Researcher: What surface of the target does the binder cover?

Modeller: A helical face of the exodeoxyribonuclease 7 small subunit from Actinomycetes, with both nonpolar and charged side chains. Every structure and binding outcome here is computed, not measured.

Researcher: The target sequence is: MKPISKLGYEEARDELIEVVRQLEHGGLDLDASLKLWERGEELAKRCEEHLAGARQKVADTLAAGTTDDE

The starting minibinder, 84 residues long, is: MKSLALKILEKAGKYALRIYKKIGDDPDAEIAYLRFKIASVLLKMINPEDGKLLSEYAHEAIENGDEEYKEKAKELVEKILKES

Co-folded model of the target and the binder:
Amino acid sequence: MKPISKLGYEEARDELIEVVRQLEHGGLDLDASLKLWERGEELAKRCEEHLAGARQKVADTLAAGTTDDE
Amino acid sequence: MKSLALKILEKAGKYALRIYKKIGDDPDAEIAYLRFKIASVLLKMINPEDGKLLSEYAHEAIENGDEEYKEKAKELVEKILKES
């Protein structure tokens, strides 16, 4: 299995979708479901890192015009 | 313990509200939706009746834009958090 830290946005999103499908399929006990949830949270954070980076770039560009006086 | 179940329920509620405010092609809303679905499955395992209702209410609110179900989901989350 590829480490989550090496996943791009779309790869992490696709794995997150797969975690959701496995959980919604059912048949897992609580412990297995919690482990998948934890993996899903890691994948979601990876996705959010990519999105936050893009938003920060946009924000930095706008801030450079308004707040970077020094 | 109850605090784990509460944290899962709180997350489900927060994700549902975030999705509700950002429906569309917003990538953050898509990720929040996926996290909500995961939290809903876990809620169903912990409290099947509340989990099923929350999942159904949030699904109808998101897919059909039904404000009545949005309020029902919000009220259910608040009830669950209060009862803990």
């Amino acid at each position: 299995m590829k480490p989550i830290s090496k996943l791009g946005y779309e790869e992490a999103r696709d794995e997150l979708i797969e975690v959701v499908r496995q959980l919604e399929h059912g048949g897992l006990d609580l412990d297995a479901s919690l482990k998948l949830w934890e993996r899903g949270e890691e994948l979601a954070k990876r996705c959010e890192e990519h999105l936050a980076g893009a938003r920060q770039k946009v924000a930095d560009t706008l801030a450079a015009g308004t707040t970077d006086d020094e | 313990m109850k605090s784990l179940a509460l944290k899962i329920l709180e997350k489900a509620g927060k994700y549902a509200l975030r999705i509700y405010k950002k429906i569309g092609d917003d990538p953050d809303a898509e990720i929040a939706y996926l996290r909500f679905k995961i939290a809903s499955v876990l809620l169903k395992m912990i409290n099947p009746e509340d989990g099923k209702l929350l999942s159904e209410y949030a699904h109808e609110a998101i897919e059909n834009g039904d404000e009545e179900y949005k309020e029902k989901a919000k009220e259910l989350v608040e009830k669950i958090l209060k009862e803990s």

The first substitution is Y15F, in binder helix 1. The start has no reliable pose, so the tyrosine's partners are unknown. Would one anticipate weaker binding?

Modeller: No, comparable binding is anticipated, and the starting design stays. Removing the hydroxyl leaves the pose uncertain.

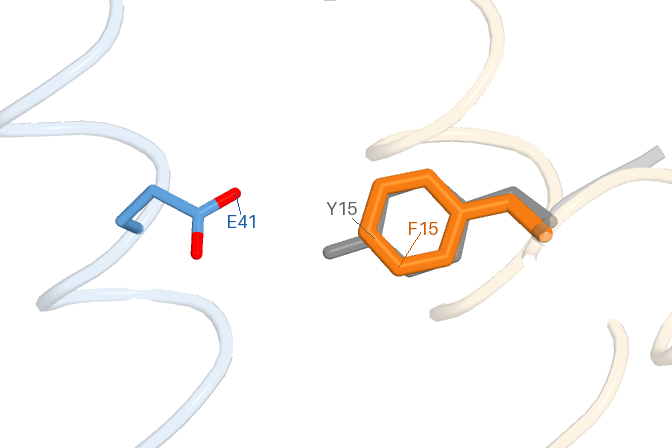
Y15F near target E41, with the old side chain gray, the new one orange and target residues blue. In every panel, a dashed line is a polar contact in that particular model; only those that persist from model to model count as bonds in the text.

Researcher: D50Y replaces an aspartate in binder helix 3, its contacts likewise unknown. Does the design lose or gain affinity?

Modeller: It gains predicted affinity and becomes the best design so far. The binder now has a defined pose, yet Y50 makes no lasting contact with the target, so the benefit may be indirect.

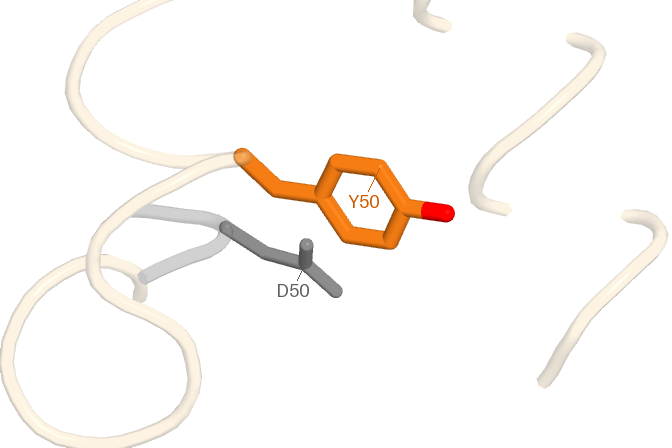
D50Y, with no target residue close enough to draw.

Researcher: Binder E30, in helix 2, forms a salt bridge with target R13. Does E30K undermine the best design so far?

Modeller: No, it keeps pace in the prediction, but is not adopted. K30 has no stable partner, while binder L42 picks up target L34. That salt bridge appears dispensable here.

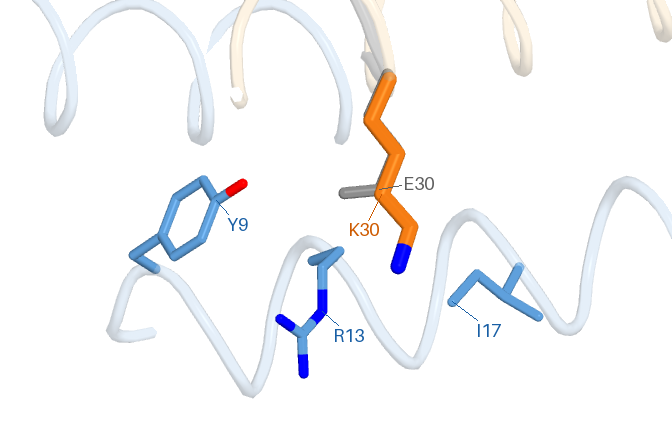
E30K with target Y9, R13 and I17.

Researcher: In helix 1, binder R18 pairs with target E48. In helix 2, E30 pairs with target R13, and I31 rests against target L16, A44 and C47. Would skipping R18Y/E30A/I31P mean missing a better binder?

Modeller: No, predicted binding declines sharply, and no reliable pose remains. Two charged partners are removed, and proline, lacking a backbone NH, may disrupt helix 2. Their effects cannot be separated.

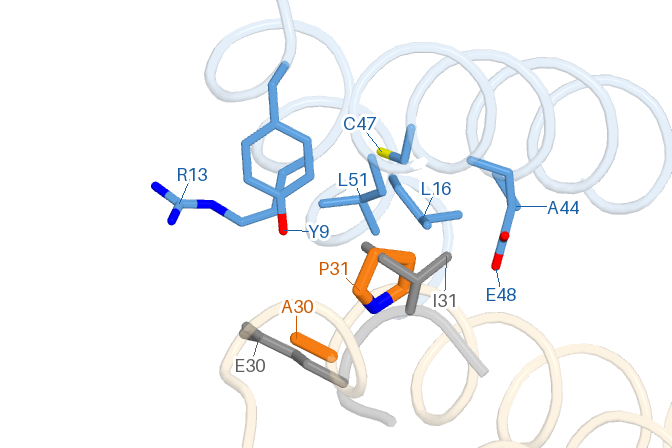
I31P and E30A with target residues including R13, L16, A44 and C47.

Researcher: Along binder helix 2, R35 bridges to target E41 and E48 and touches A44. K37 meets target V20 and pairs with E24, while L42 lies against target S33 and W37. With R35Q/K37V/L42A, which way would binding move?

Modeller: Steeply downward, the prediction says, with the pose again uncertain. Losing the positive charges that face target glutamates, along with much of the leucine's bulk, plausibly removes too much support, though no single substitution can be blamed.

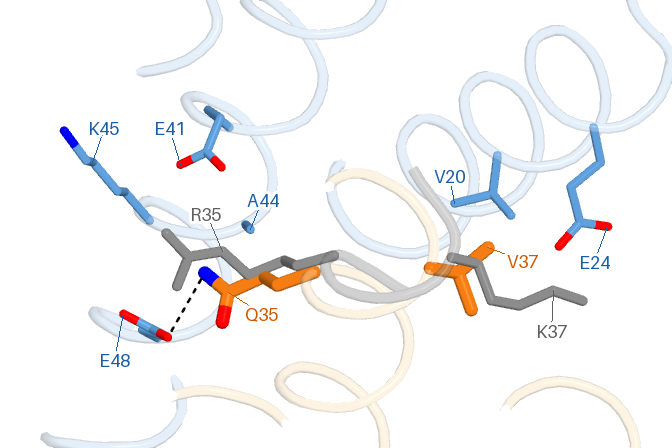
R35Q and K37V with target V20, E24, E41, A44, K45 and E48.

Researcher: Next is L9A/P27E/K37R/I38L. Binder L9, in helix 1, has no regular target partner. In helix 2, P27 touches target L51, K37 meets target V20 and E24, and I38 contacts target V19, V20, L23 and W37. Would one anticipate weaker binding?

Modeller: No, better binding is anticipated, and all four carry forward. E27 and R37 keep their predecessors' partners. L38 sits against target L16, V20, W37 and G40, with a backbone hydrogen bond to W37. Binder I31 gains target E48, while binder L4, K11 and Y15 release target L34, W37 and E41, respectively. Leucine may fit the nonpolar patch better, but its share is not isolated.

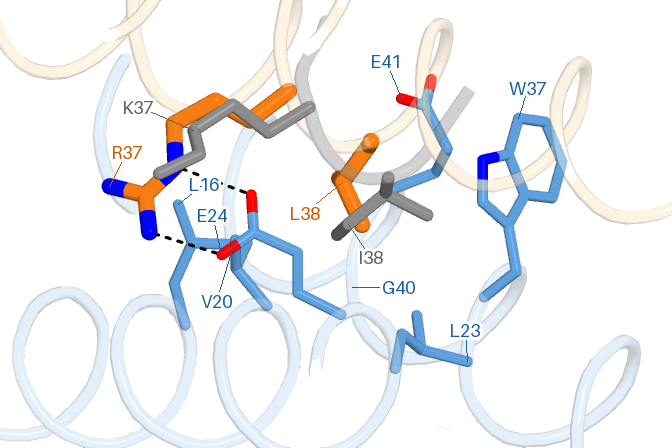
I38L and K37R with target residues including L16, V20, E24 and W37.

Researcher: L6A shortens a helix 1 leucine with no persistent target contact. Is affinity lost or gained?

Modeller: Predicted affinity is gained, so L6A is kept. A6 does not engage the target either, but binder R18 forms a salt bridge with target E48, and binder L34 meets target V20. The smaller side chain may let the helices settle differently.

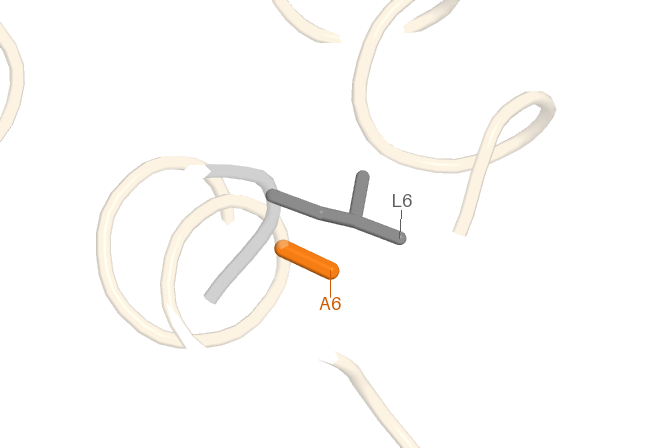
L6A, with no target residue within drawing distance.

Researcher: Binder M45, in helix 2, leans on target S33. Does M45K undermine what the best design so far does well?

Modeller: Yes, modelled binding weakens, so methionine stays. K45 still touches target S33, and binder L42 adds target L34, so contacts alone do not explain it. Perhaps a charge is costly to shield from water here.

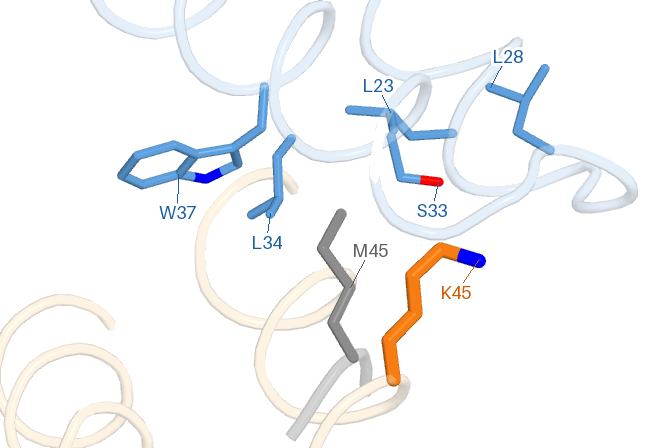
M45K with target L23, L28, S33, L34 and W37.

Researcher: E27R/E30R/R37K/L42V all lie in binder helix 2. E27 touches target Y9 and L51, E30 target R13, R37 target V20 and E24, and L42 target W37. Would leaving this design out mean missing a better binder?

Modeller: No, binding is predicted to fall a long way. R27, K37 and V42 retain those partners, R30 only grazes target I17, and binder I31 gains target A44. Binder K11 loses its salt bridge to target E41, and L38 its hydrogen bond to target W37. Added positive charge near target arginines might hurt, but E30K alone was tolerated, so the cause is unresolved.

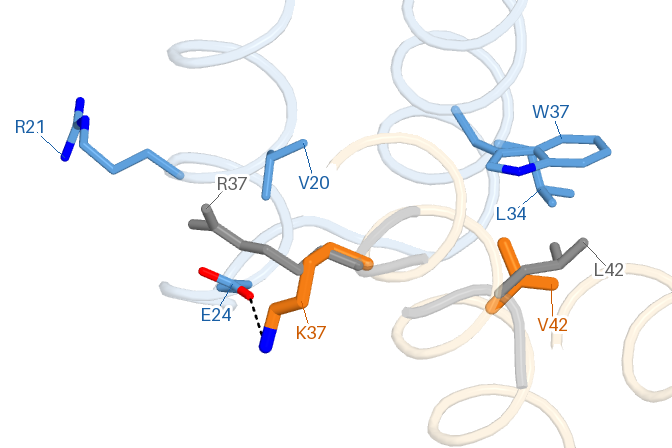
R37K and L42V with target V20, R21, E24, L34 and W37.

Researcher: Binder D28, in helix 2, forms a salt bridge with target R55. M1, in a loop, and K70, in helix 4, have no settled target partners. If the best design so far acquires M1S/D28E/K70A, where does binding go?

Modeller: Strongly upward in the prediction, and all three are kept. E28 holds the bridge and also lies against target L51, while binder R18 and I31 let go of target E48. Glutamate's extra methylene may supply useful reach. S1 and A70 remain off the interface, though they could contribute too.

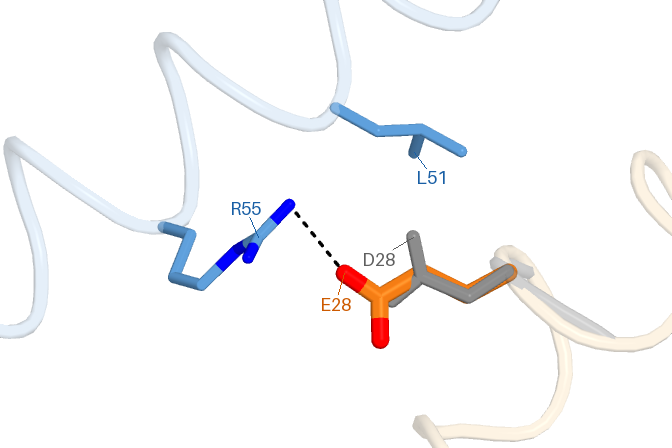
D28E with target L51 and R55.

Researcher: I62V trims a helix 3 isoleucine that makes no sustained target contact. Should one expect it to bind less well?

Modeller: Yes, much weaker binding is expected. V62 also lacks a target partner, and binder R18 regains target E48, which does not explain the drop. The missing methyl group may matter to the binder's own packing.

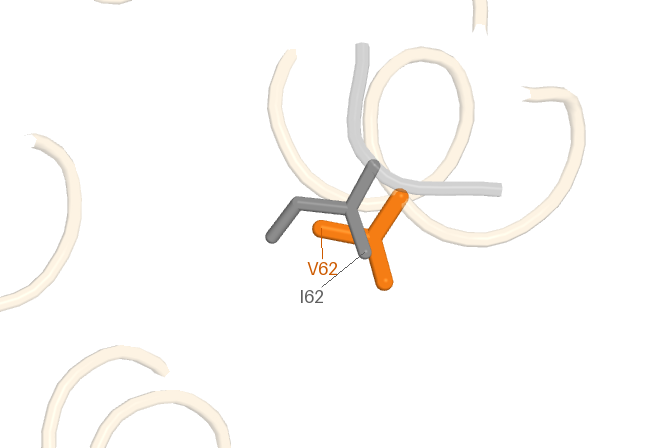
I62V, with the old binder laid onto the new pose and no target residue near enough to draw.

Researcher: Binder K11, in helix 1, pairs with target E41. In helix 2, E27 touches target L51, I31 nestles against target Y9, C47 and L51, and R35 bridges target E41 and E48. Does K11L/E27Q/I31Y/R35E lose or gain affinity?

Modeller: It loses a great deal of predicted affinity and has no dependable pose. R35E would face glutamates with a like charge, K11L removes another favorable charge, and tyrosine may crowd position 31. Any of these could contribute.

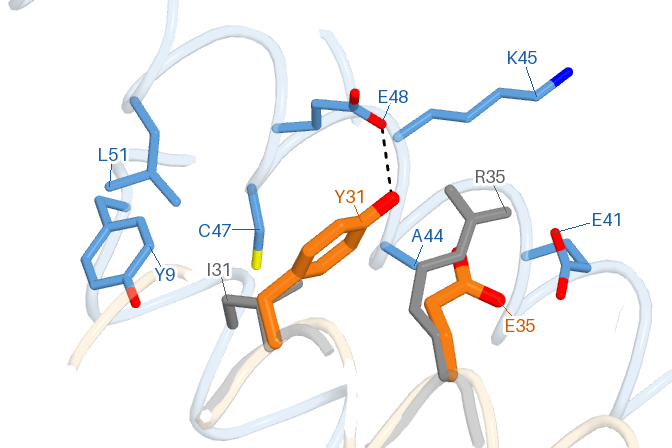
I31Y and R35E with target residues including Y9, E41, C47, E48 and L51.

Researcher: Binder E67, in helix 4, has no consistent contact with the target. Does E67D undermine binding?

Modeller: No, modelled binding keeps pace, and E67 stays. Aspartate preserves the charge and is also off the interface, which probably accounts for the tolerance.

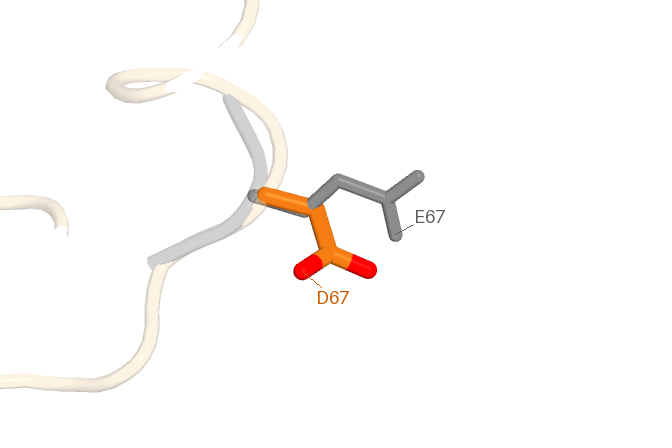
E67D, with no target residue in drawing range.

Researcher: Binder V41, in helix 2, sits against target L23 and E24. I23, in a loop, and I62, in helix 3, lack stable target contacts. Would omitting I23S/V41L/I62V mean missing a better binder?

Modeller: No, predicted binding declines greatly. L41 keeps the same partners, and S23 and V62 gain none. Binder R18 pairs with target E48, while E30 leaves target R13. I62V alone gives a large predicted loss, so this says little about leucine at 41.

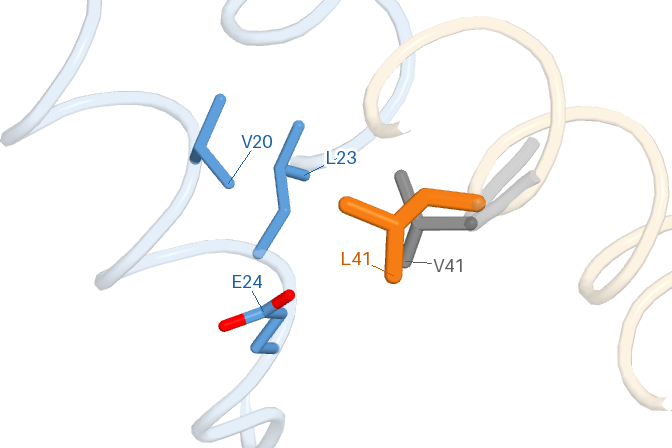
V41L with target V20, L23 and E24.

Researcher: Binder M45 touches target S33, while E75 and V77, in helix 4, have no regular target partners. Supposing M45K/E75K/V77A, which direction would binding move?

Modeller: Far downward, by prediction. K45 now hydrogen-bonds to the backbone of target L28, binder I8 reaches target W37, and E30 loses target R13. M45K was unfavorable alone in an earlier design, and V77A might loosen the fold, but their shares are unknown.

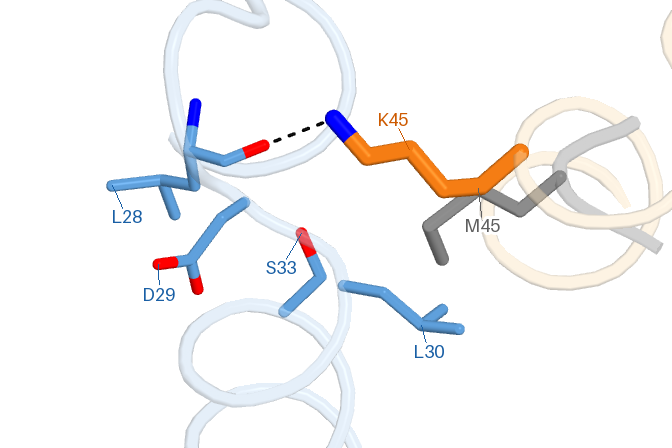
M45K with target L28, D29, L30 and S33.

Researcher: L4E changes a helix 1 leucine that currently has no lasting target contact. Would one anticipate poorer binding?

Modeller: Yes, far poorer binding is anticipated. E4 finds no target partner, and binder E30 slips off target R13, which hardly explains so large a change. A charge here may disturb how helix 1 sits.

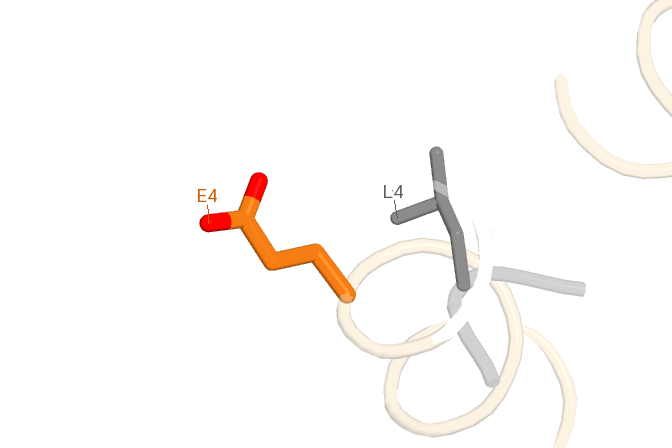
L4E, with the old binder overlaid on the new pose and no target residue close enough to show.

Researcher: Binder Y15, in helix 1, just brushes target E48. In helix 2, E27 and E28 touch target L51, and E28 pairs with target R55. Does Y15W/E27F/E28R gain or lose affinity?

Modeller: It loses predicted affinity heavily. W15 still only skims target E48, F27 contacts target Y9 and L51, and R28 keeps L51 but puts positive charge beside target R55. Binder K11, R18 and L42 gain contacts, while E30 and R35 lose some packing. Repulsion from R55 is a plausible cause, though not an isolated one.

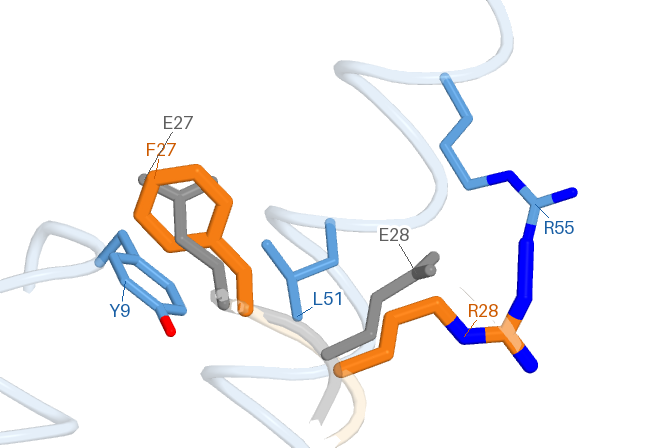
E28R and E27F with target Y9, L51 and R55.

Researcher: Which design is best overall?

Modeller: The one carrying M1S/L6A/L9A/P27E/D28E/K37R/I38L/D50Y/K70A. It has a confidently modelled interface and is predicted to bind far better than the start.

Its sequence is: SKSLAAKIAEKAGKYALRIYKKIGDDEEAEIAYLRFRLASVLLKMINPEYGKLLSEYAHEAIENGDEEYAEKAKELVEKILKES

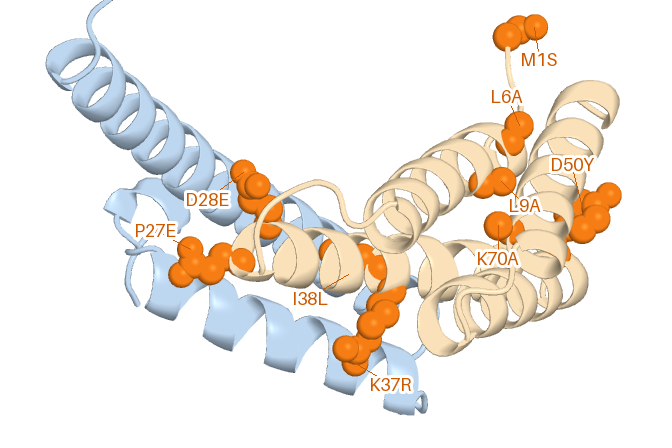
The whole final complex, with the target pale blue, the binder pale orange and side chains that differ from the start as orange spheres.

Researcher: What does this target want from a binder?

Modeller: The predictions favor one main helix, here helix 2, laying nonpolar side chains along the target. Binder I31 covers target Y9, C47 and L51; L34 covers target L16, I17 and V20; and L38 covers target L16, V20, W37 and G40. Binder V41, L42 and M45 extend the strip over target L23, W37 and S33, respectively.

Around that strip they favor complementary charges: binder E28 for target R55, R35 for target E41 and E48, R37 for target E24, and K11, from helix 1, for target E41. Binder E27 and E30 add packing against target L51 and R13.

They disfavor lysine at binder position 45. Proline within helix 2 and charge reversals at 28 or 35 also look unfavorable, though that evidence comes from combined substitutions. Away from the interface, the predictions favor tyrosine at 50 and alanine at 6, and argue against trimming I62 or making L4 acidic.